Side-chain replacements in a nanobody designed against a Nitrosomonas response regulator

The target was the DNA-binding response regulator paired with CusS in a Nitrosomonas two-component system, possibly a single domain of it: MNILIIEDNQDIASSIYDYLKTFGYTIDAARDGTTGLRLAVTNNYDAIILDLSLPDMDGVDLCRTLRQEAQKVMPVLMLTVRNSLENKLEGFNAGADDYLTKPFALQELAARVKALTKPL

The starting binder was a nanobody (VHH), numbered here sequentially along its chain: QVKLQESGGGLVQPGESLTLSCAVSVRLSRIRVFGWYRQAPGKQREMVASISRHGRLHYLDSVKGRFTVSRDNTKNTVKLQMNSLKPEDTAIYYCNALILTDSGLGDYWGQGTQVTVSS

A model of the two together, with the target as the first chain:
């Protein structure tokens, strides 16, 4: 299974990468929204872990572009420090499948990724 | 069909300037994200500068203050002004764009232009 991490914080990205690799995922990483969006448009990832606070674009806009203009349907787990109902609704309206607030446990992140990628 | 073509590369001395141009065969308003990338021998391709659809600019830290990306809608080009060039800037430079077409959002690359800064 192929996972894309879009996260500009290297410590967070490395922690997620190292943890998910222990489950046999193949992981690509992007440190900005421009590179992340290109990878998501040109590949078929089984899930995307998307930080909303990116240096070059709003992660909500990235997800909306991916859904509406690139017509990609792979699961998106959004990561953010924002936890208001309004912010969560904006993320889901843009096409996110799940939402995880920072700080988070790596075990919870992995469980949510597994749930998003599990065939029914 | 959509085509991107870089020009303006060459051999320069340290401290000199170059302007790269990327000619785009469709209206620039169709571009959702534009980026200049570079790849030195034996290294991974890295983003150098980008323009979002809303005009937000972003630069690689090592080029910030030296490089400037801009659009020229009348010539349908995107430019990279590179000042104070260093040997470390030696690479093939590529323009890249995500462009909305009738088939949806597509990824397009130029063929690259060589920039060499003598050591």
């Amino acid at each position: 299974m192929n996972i894309l991490i879009i996260e500009d914080n290297q410590d967070i990205a490395s922690s997620i990468y190292d943890y998910l690799k222990t489950f046999g995922y193949t992981i690509d990483a992007a440190r900005d929204g421009t590179t992340g969006l290109r990878l998501a448009v040109t590949n078929n990832y089984d899930a995307i872990i998307l930080d909303l606070s990116l240096p070059d674009m709003d992660g909500v806009d990235l997800c909306r572009t991916l859904r509406q203009e690139a017509q990609k349907v792979m699961p998106v787990l959004m990561l953010t420090v924002r936890n208001s109902l309004e912010n969560k609704l904006e993320g889901f309206n843009a096409g996110a499948d799940d939402y995880l607030t920072k700080p988070f446990a790596l075990q919870e992140l992995a469980a949510r990724v597994k749930a998003l990628t599990k065939p029914l | 069909q959509v085509k991107l073509q870089e020009s303006g590369g060459g051999l320069v001395q340290p401290g000199e300037s170059l302007t790269l141009s990327c000619a785009v065969s469709v209206r620039l308003s169709r571009i959702r994200v534009f980026g200049w990338y570079r790849q030195a021998p034996g290294k991974q391709r890295e983003m150098v500068a980008s323009i979002s659809r809303h005009g937000r600019l972003h630069y690689l830290d090592s080029v910030k203050g030296r490089f400037t990306v801009s659009r020229d809608n009348t010539k349908n080009t995107v430019k990279l002004q590179m000042n104070s060039l260093k040997p470390e800037d030696t690479a093939i430079y590529y323009c890249n764009a995500l462009i909305l077409t009738d088939s949806g959002l597509g990824d397009y690359w130029g063929q690259g232009t060589q920039v060499t800064v003598s050591s």

The site combined helical target residues, including T34, T35, L37, R38, T42, E69 and A70, with loops at D32 and from L54 to D58. The nanobody's CDR1 reached T34 and E69, CDR2 spanned T34, P55, D56 and E69, and CDR3 lay along L37, R38, T42, E69 and A70. Framework residues met D32, T35 and R38. Every structure and binding outcome described here came from computation, not experiment. Each round modified the parent, meaning the best design up to that point.

1. The modeled complex suggested that S50W with G104H, versus the parent, greatly loosened binding. S50 in CDR2 had rested against target T34, while G104 in CDR3 had only grazed target E69. The variant could not be placed reliably on the target. Both replacements added considerable bulk, so crowding was plausible, but neither could be blamed individually.

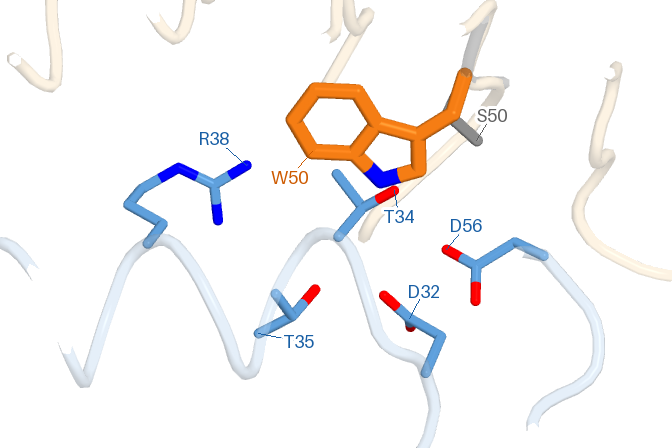
S50W, laid onto the parent's pose near target D32, T34, T35, R38 and D56, with the old side chain gray, the new one orange and target residues blue. In every panel, a dashed line is a polar contact in that particular model; a bond that most other predictions lack is treated as absent in the text.

2. The predicted interaction made by the V33N variant lost much of the parent's strength. V33 in CDR1 had lain against target T34, and no dependable binding mode emerged with asparagine. Valine can cover threonine's methyl group with a nonpolar surface, whereas a similarly sized amide may have been buried without hydrogen-bond partners.

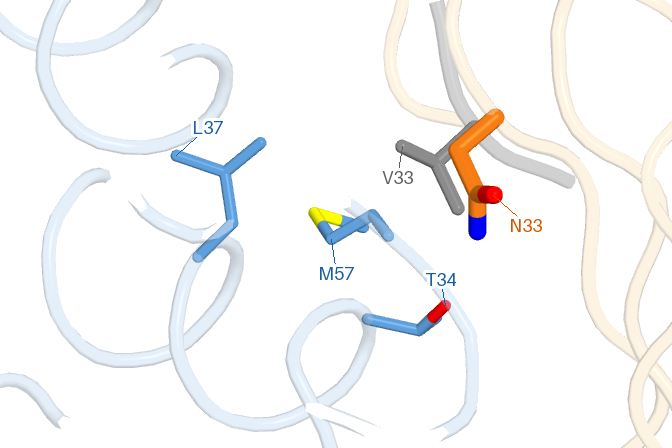
V33N, laid onto the parent's pose, with target T34, L37 and M57.

3. The affinity of the variant carrying R32L and G104D was estimated to be far lower than the parent's. R32 in CDR1 had lain against target E69 and formed a salt bridge with it, and G104 had been at the edge of the same glutamate. The variant's placement was uncertain. Removing a positive charge and adding a negative one near E69 could each have hurt, and this round did not separate them.

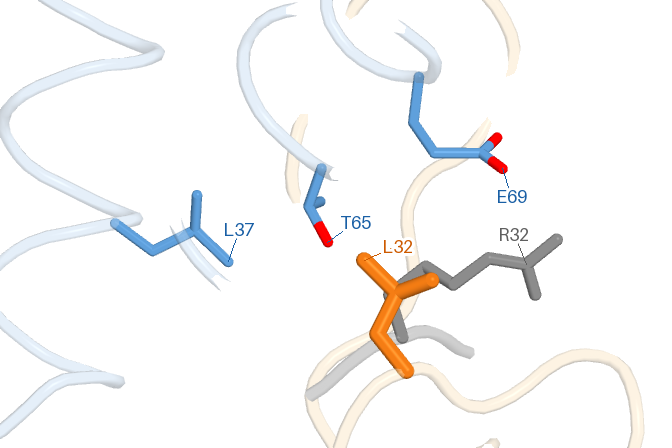
R32L with target L37, T65 and E69.

4. Modeling suggested that L100N left binding essentially unchanged, and the parent was retained. L100 in CDR3 had pressed against target E69, whereas asparagine only brushed it. That contact therefore seemed to contribute little, even though it involved the partner of a salt bridge.

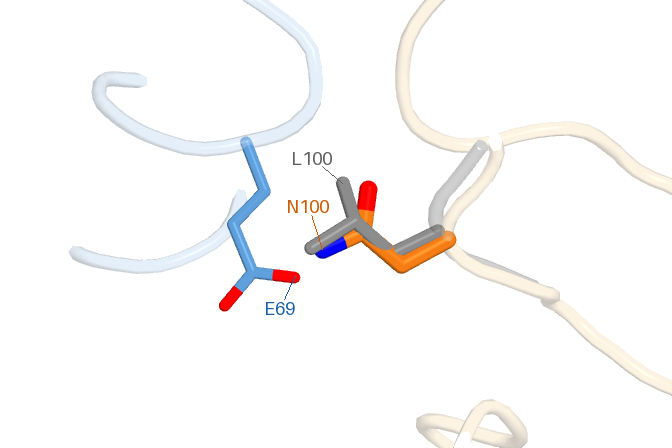
L100N beside target E69.

5. The interaction made by the R56S variant was predicted to be much weaker than the parent's. The binder's R56, in CDR2, had lain against the target's D56, and with serine the complex had no well-defined arrangement. Although no salt bridge had been seen there, arginine's reach and positive charge probably suited this acidic loop, and serine offered neither.

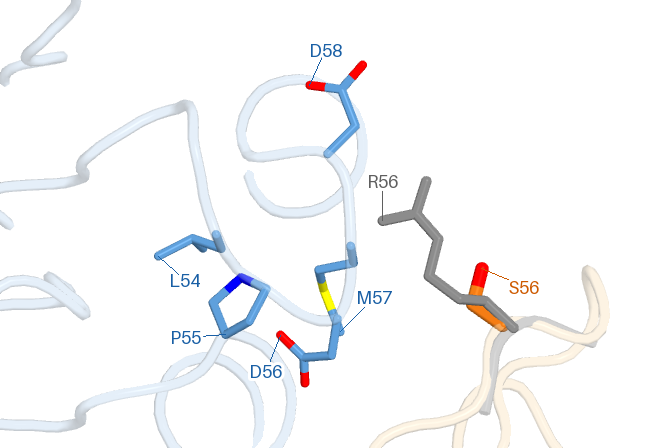
R56S, laid onto the parent's pose, with the target loop from L54 to D58.

6. The L105F variant's estimated affinity fell far below the parent's. L105 in CDR3 had touched target A70 and made a backbone-to-backbone hydrogen bond with target E69. The variant found no trustworthy position on the target. Phenylalanine preserved hydrophobicity, so shape was the likelier problem: a rigid ring may not have fitted where the two backbones approached closely.

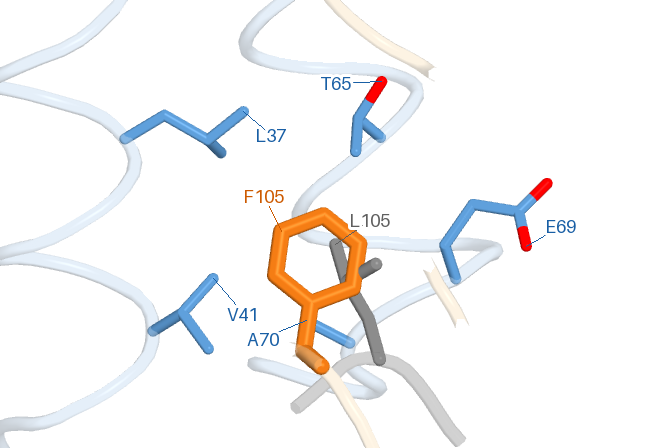
L105F among target L37, V41, T65, E69 and A70.

7. The model suggested that D107Q loosened binding sharply relative to the parent. D107 in CDR3 had rested against target R38 and T42, and the glutamine variant could not be positioned with confidence. A short acidic side chain may have suited the neighborhood of R38, but the replacement changed both length and charge, so either could have mattered.

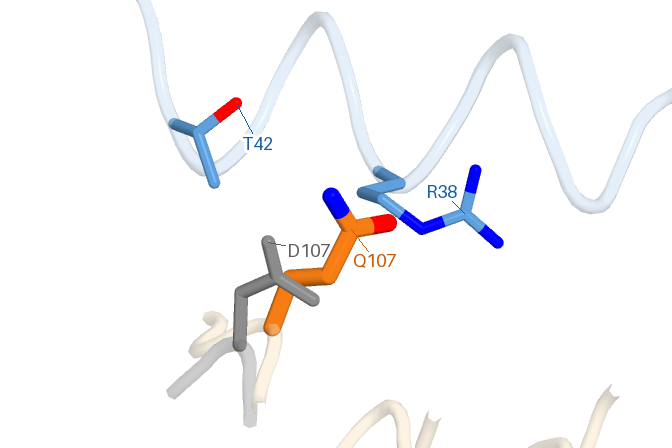
D107Q, laid onto the parent's pose, with target R38 and T42.

8. With G55D and H58G, both in CDR2, the predicted interaction gained strength over the parent, and this variant became the new parent. Binder position 55 had no lasting target contact before or after. H58 had lain against target P55 and D56, whereas glycine only skimmed D56. Meanwhile, the binder's R56 gained a hydrogen bond to the backbone of target L54. Removing the histidine ring may have let CDR2 settle differently, although an indirect effect of G55D could not be excluded.

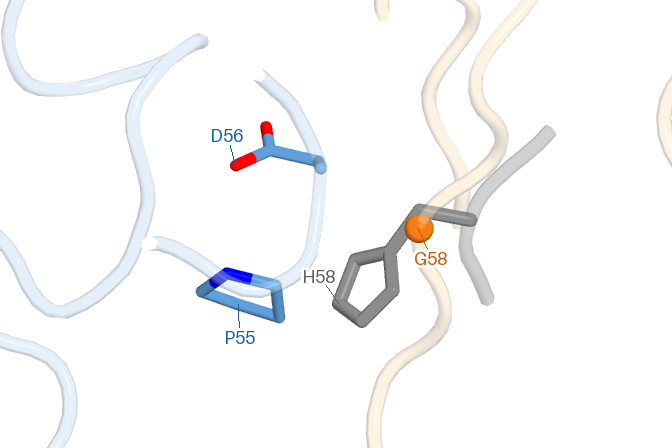
H58G beside target P55 and D56.

9. The I31V variant's affinity was estimated to be close to that of the parent, which was kept. Neither isoleucine nor valine at this CDR1 position made steady contact with the target. The result was consistent with removing one carbon from a side chain outside the interface while preserving its branched, nonpolar character.

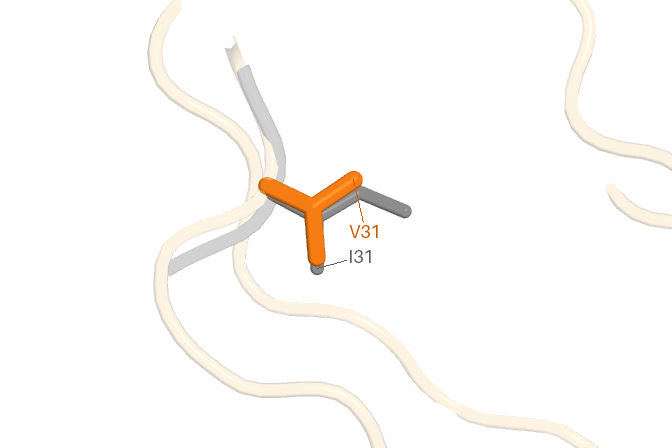
I31V, with no target residue near enough to be drawn.

10. Modeling suggested that R53D with L105F greatly loosened binding compared with the parent. R53 in CDR2 had formed a salt bridge with target E69, and L105 had contacted the backbone of E69 and the neighboring A70. No reliable complex was obtained. Aspartate would be expected to repel the glutamate, but L105F alone had been very damaging in round 6, so the cost of R53D remained unknown.

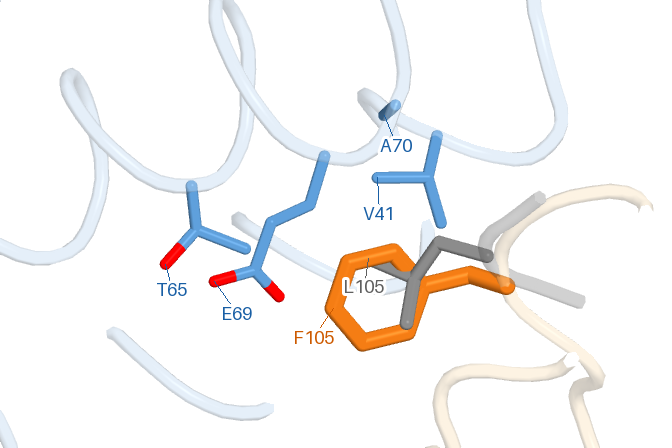
L105F with target V41, T65, E69 and A70.

11. The computed interaction of the D102S variant lost strength against the parent. This CDR3 position held no persistent contact with the target as either aspartate or serine, so the contacts did not explain the loss. An effect on loop shape or overall charge was possible.

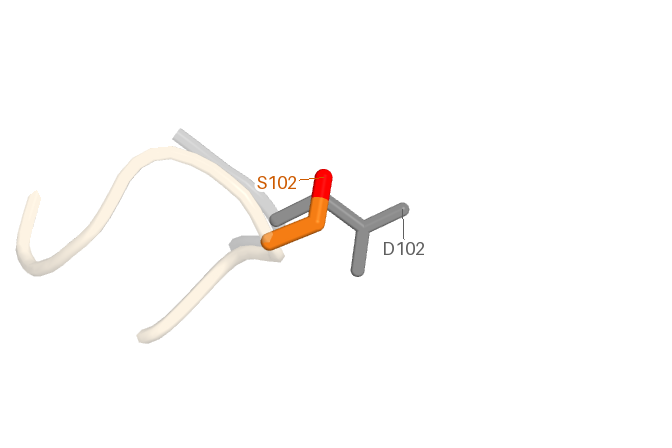
D102S, with no target residue within drawing range.

12. The R32K variant's affinity was estimated to be much lower than the parent's. The binder's R32 had provided both close contact and a salt bridge to target E69, and the lysine variant had no convincing placement. Since the charge was preserved, arginine's longer reach or its flat guanidinium group, which can donate several hydrogen bonds, probably mattered. The leucine of round 3 had also lacked these features.

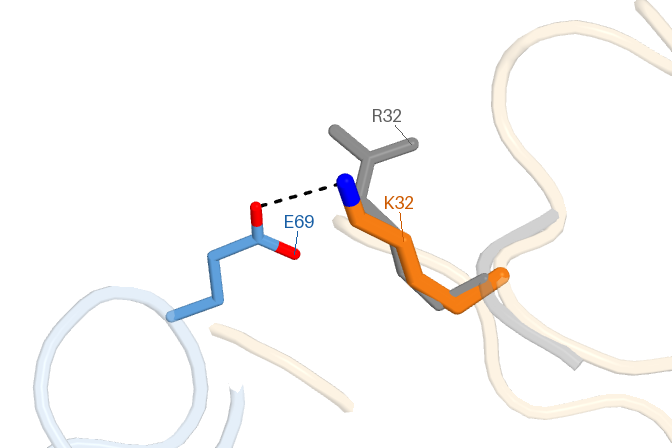
R32K beside target E69.

13. The modeled complex suggested that N96W tightened binding, and the variant replaced the parent. N96 in CDR3 had made only glancing contact with target R38, whereas tryptophan lay against both R38 and T34. Nearby, the binder's L98 exchanged its contact with R38 for one with target V41, and the binder's D107 lost contact with R38. An indole ring suits the long side chain of arginine, and its broad surface may have outweighed the contacts given up.

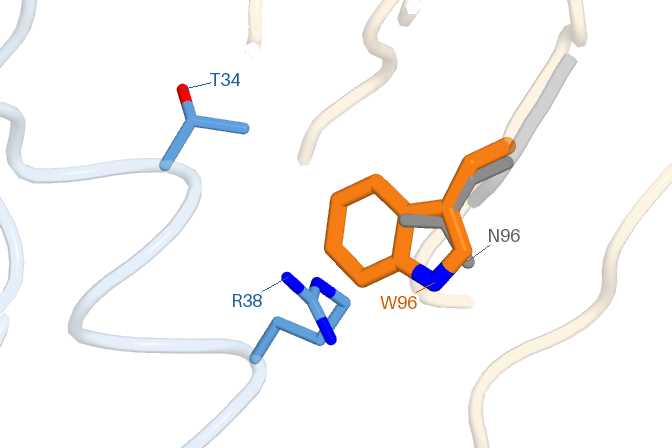
N96W with target T34 and R38.

14. The predicted interaction of the S52W variant was stronger than the parent's, and this replacement was also carried forward. S52 in CDR2 had made no consistent target contact, but tryptophan reached target M57 and D61. The gain probably came from covering additional surface, particularly the flexible, nonpolar methionine side chain, which pairs well with aromatic rings.

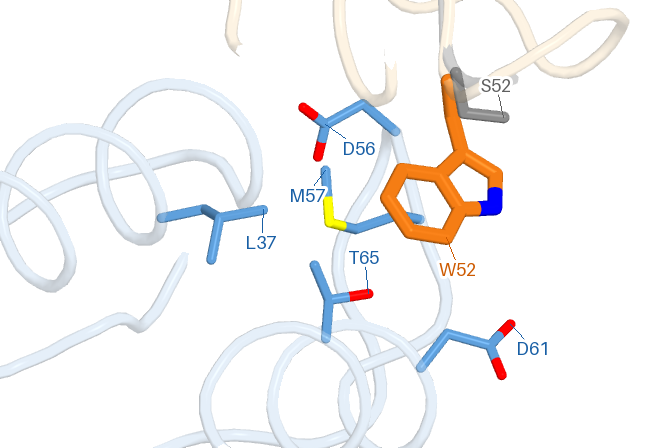
S52W among target L37, D56, M57, D61 and T65.

15. The W96N variant, which reversed round 13, had an estimated affinity close to the parent's, so W96 stayed. Asparagine gave up the tryptophan's contact with target T34 and only grazed target R38. The binder's framework Y37 lost its hydrogen bond and close contact with R38, and L105 no longer rested against target E69. In exchange, the binder's L98 and D107 returned to R38, and L100 met E69. These shifts may have compensated, and the advantage of W96 appeared to depend on context, fading once W52 was present.

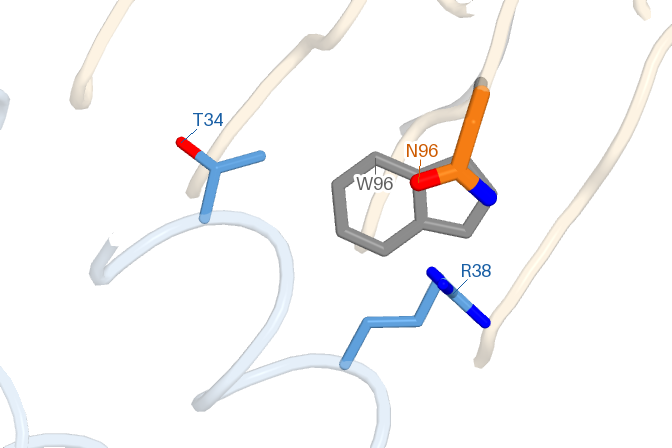
W96N with target T34 and R38.

16. Modeling suggested that G58S loosened binding relative to the parent, which was retained. Serine at this CDR2 position pressed against target D56, which glycine had only skimmed, so more contact did not mean a better design. Together with the removal of histidine in round 8, this suggested that even a small side chain hindered the approach to the target loop, or that CDR2 benefited from glycine's backbone freedom.

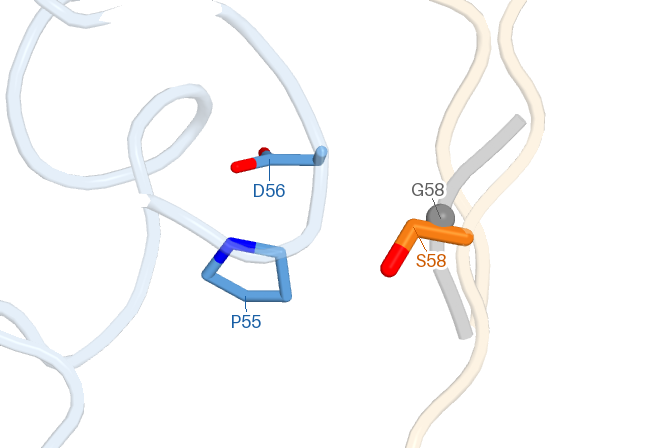
G58S beside target P55 and D56.

The best design was the variant from round 14, carrying S52W, G55D, H58G and N96W: QVKLQESGGGLVQPGESLTLSCAVSVRLSRIRVFGWYRQAPGKQREMVASIWRHDRLGYLDSVKGRFTVSRDNTKNTVKLQMNSLKPEDTAIYYCWALILTDSGLGDYWGQGTQVTVSS

Its predicted binding was far stronger than that of the starting design, although the modeled interface was only moderately certain.

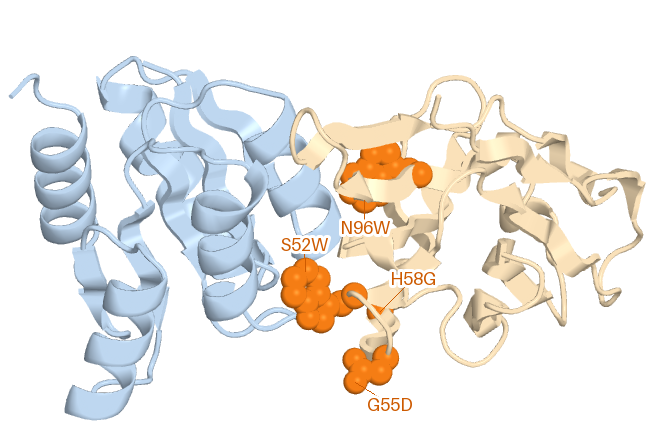
The final complex, with the target pale blue, the binder pale orange and side chains that differ from the start shown as orange spheres.

Overall, the predictions favored a binder that met the target's acidic residues with arginine: R32 for a salt bridge to E69, and R56 to lie along D56 and M57 while hydrogen-bonding to the L54 backbone. They favored nonpolar side chains of modest size against the helices, with V33 at target T34 and L105 at target E69 and A70, and they preferred aspartate to glutamine at binder position 107, beside target T42. Tryptophan was favored at binder position 52, against target M57 and D61, and less consistently at 96, against T34 and R38. Glycine was preferred at binder position 58. The binder's Y37, M47, S50, L98 and W109 completed the modeled interface, though none was tested alone.

The predictions argued against lysine at binder position 32, an amide at 33, a short neutral residue at 56, a side chain at 58 and an aromatic ring at 105. They also discouraged replacing D102 with serine, despite its lack of steady target contact, while the replacements tried at 31 and 100 were tolerated without benefit.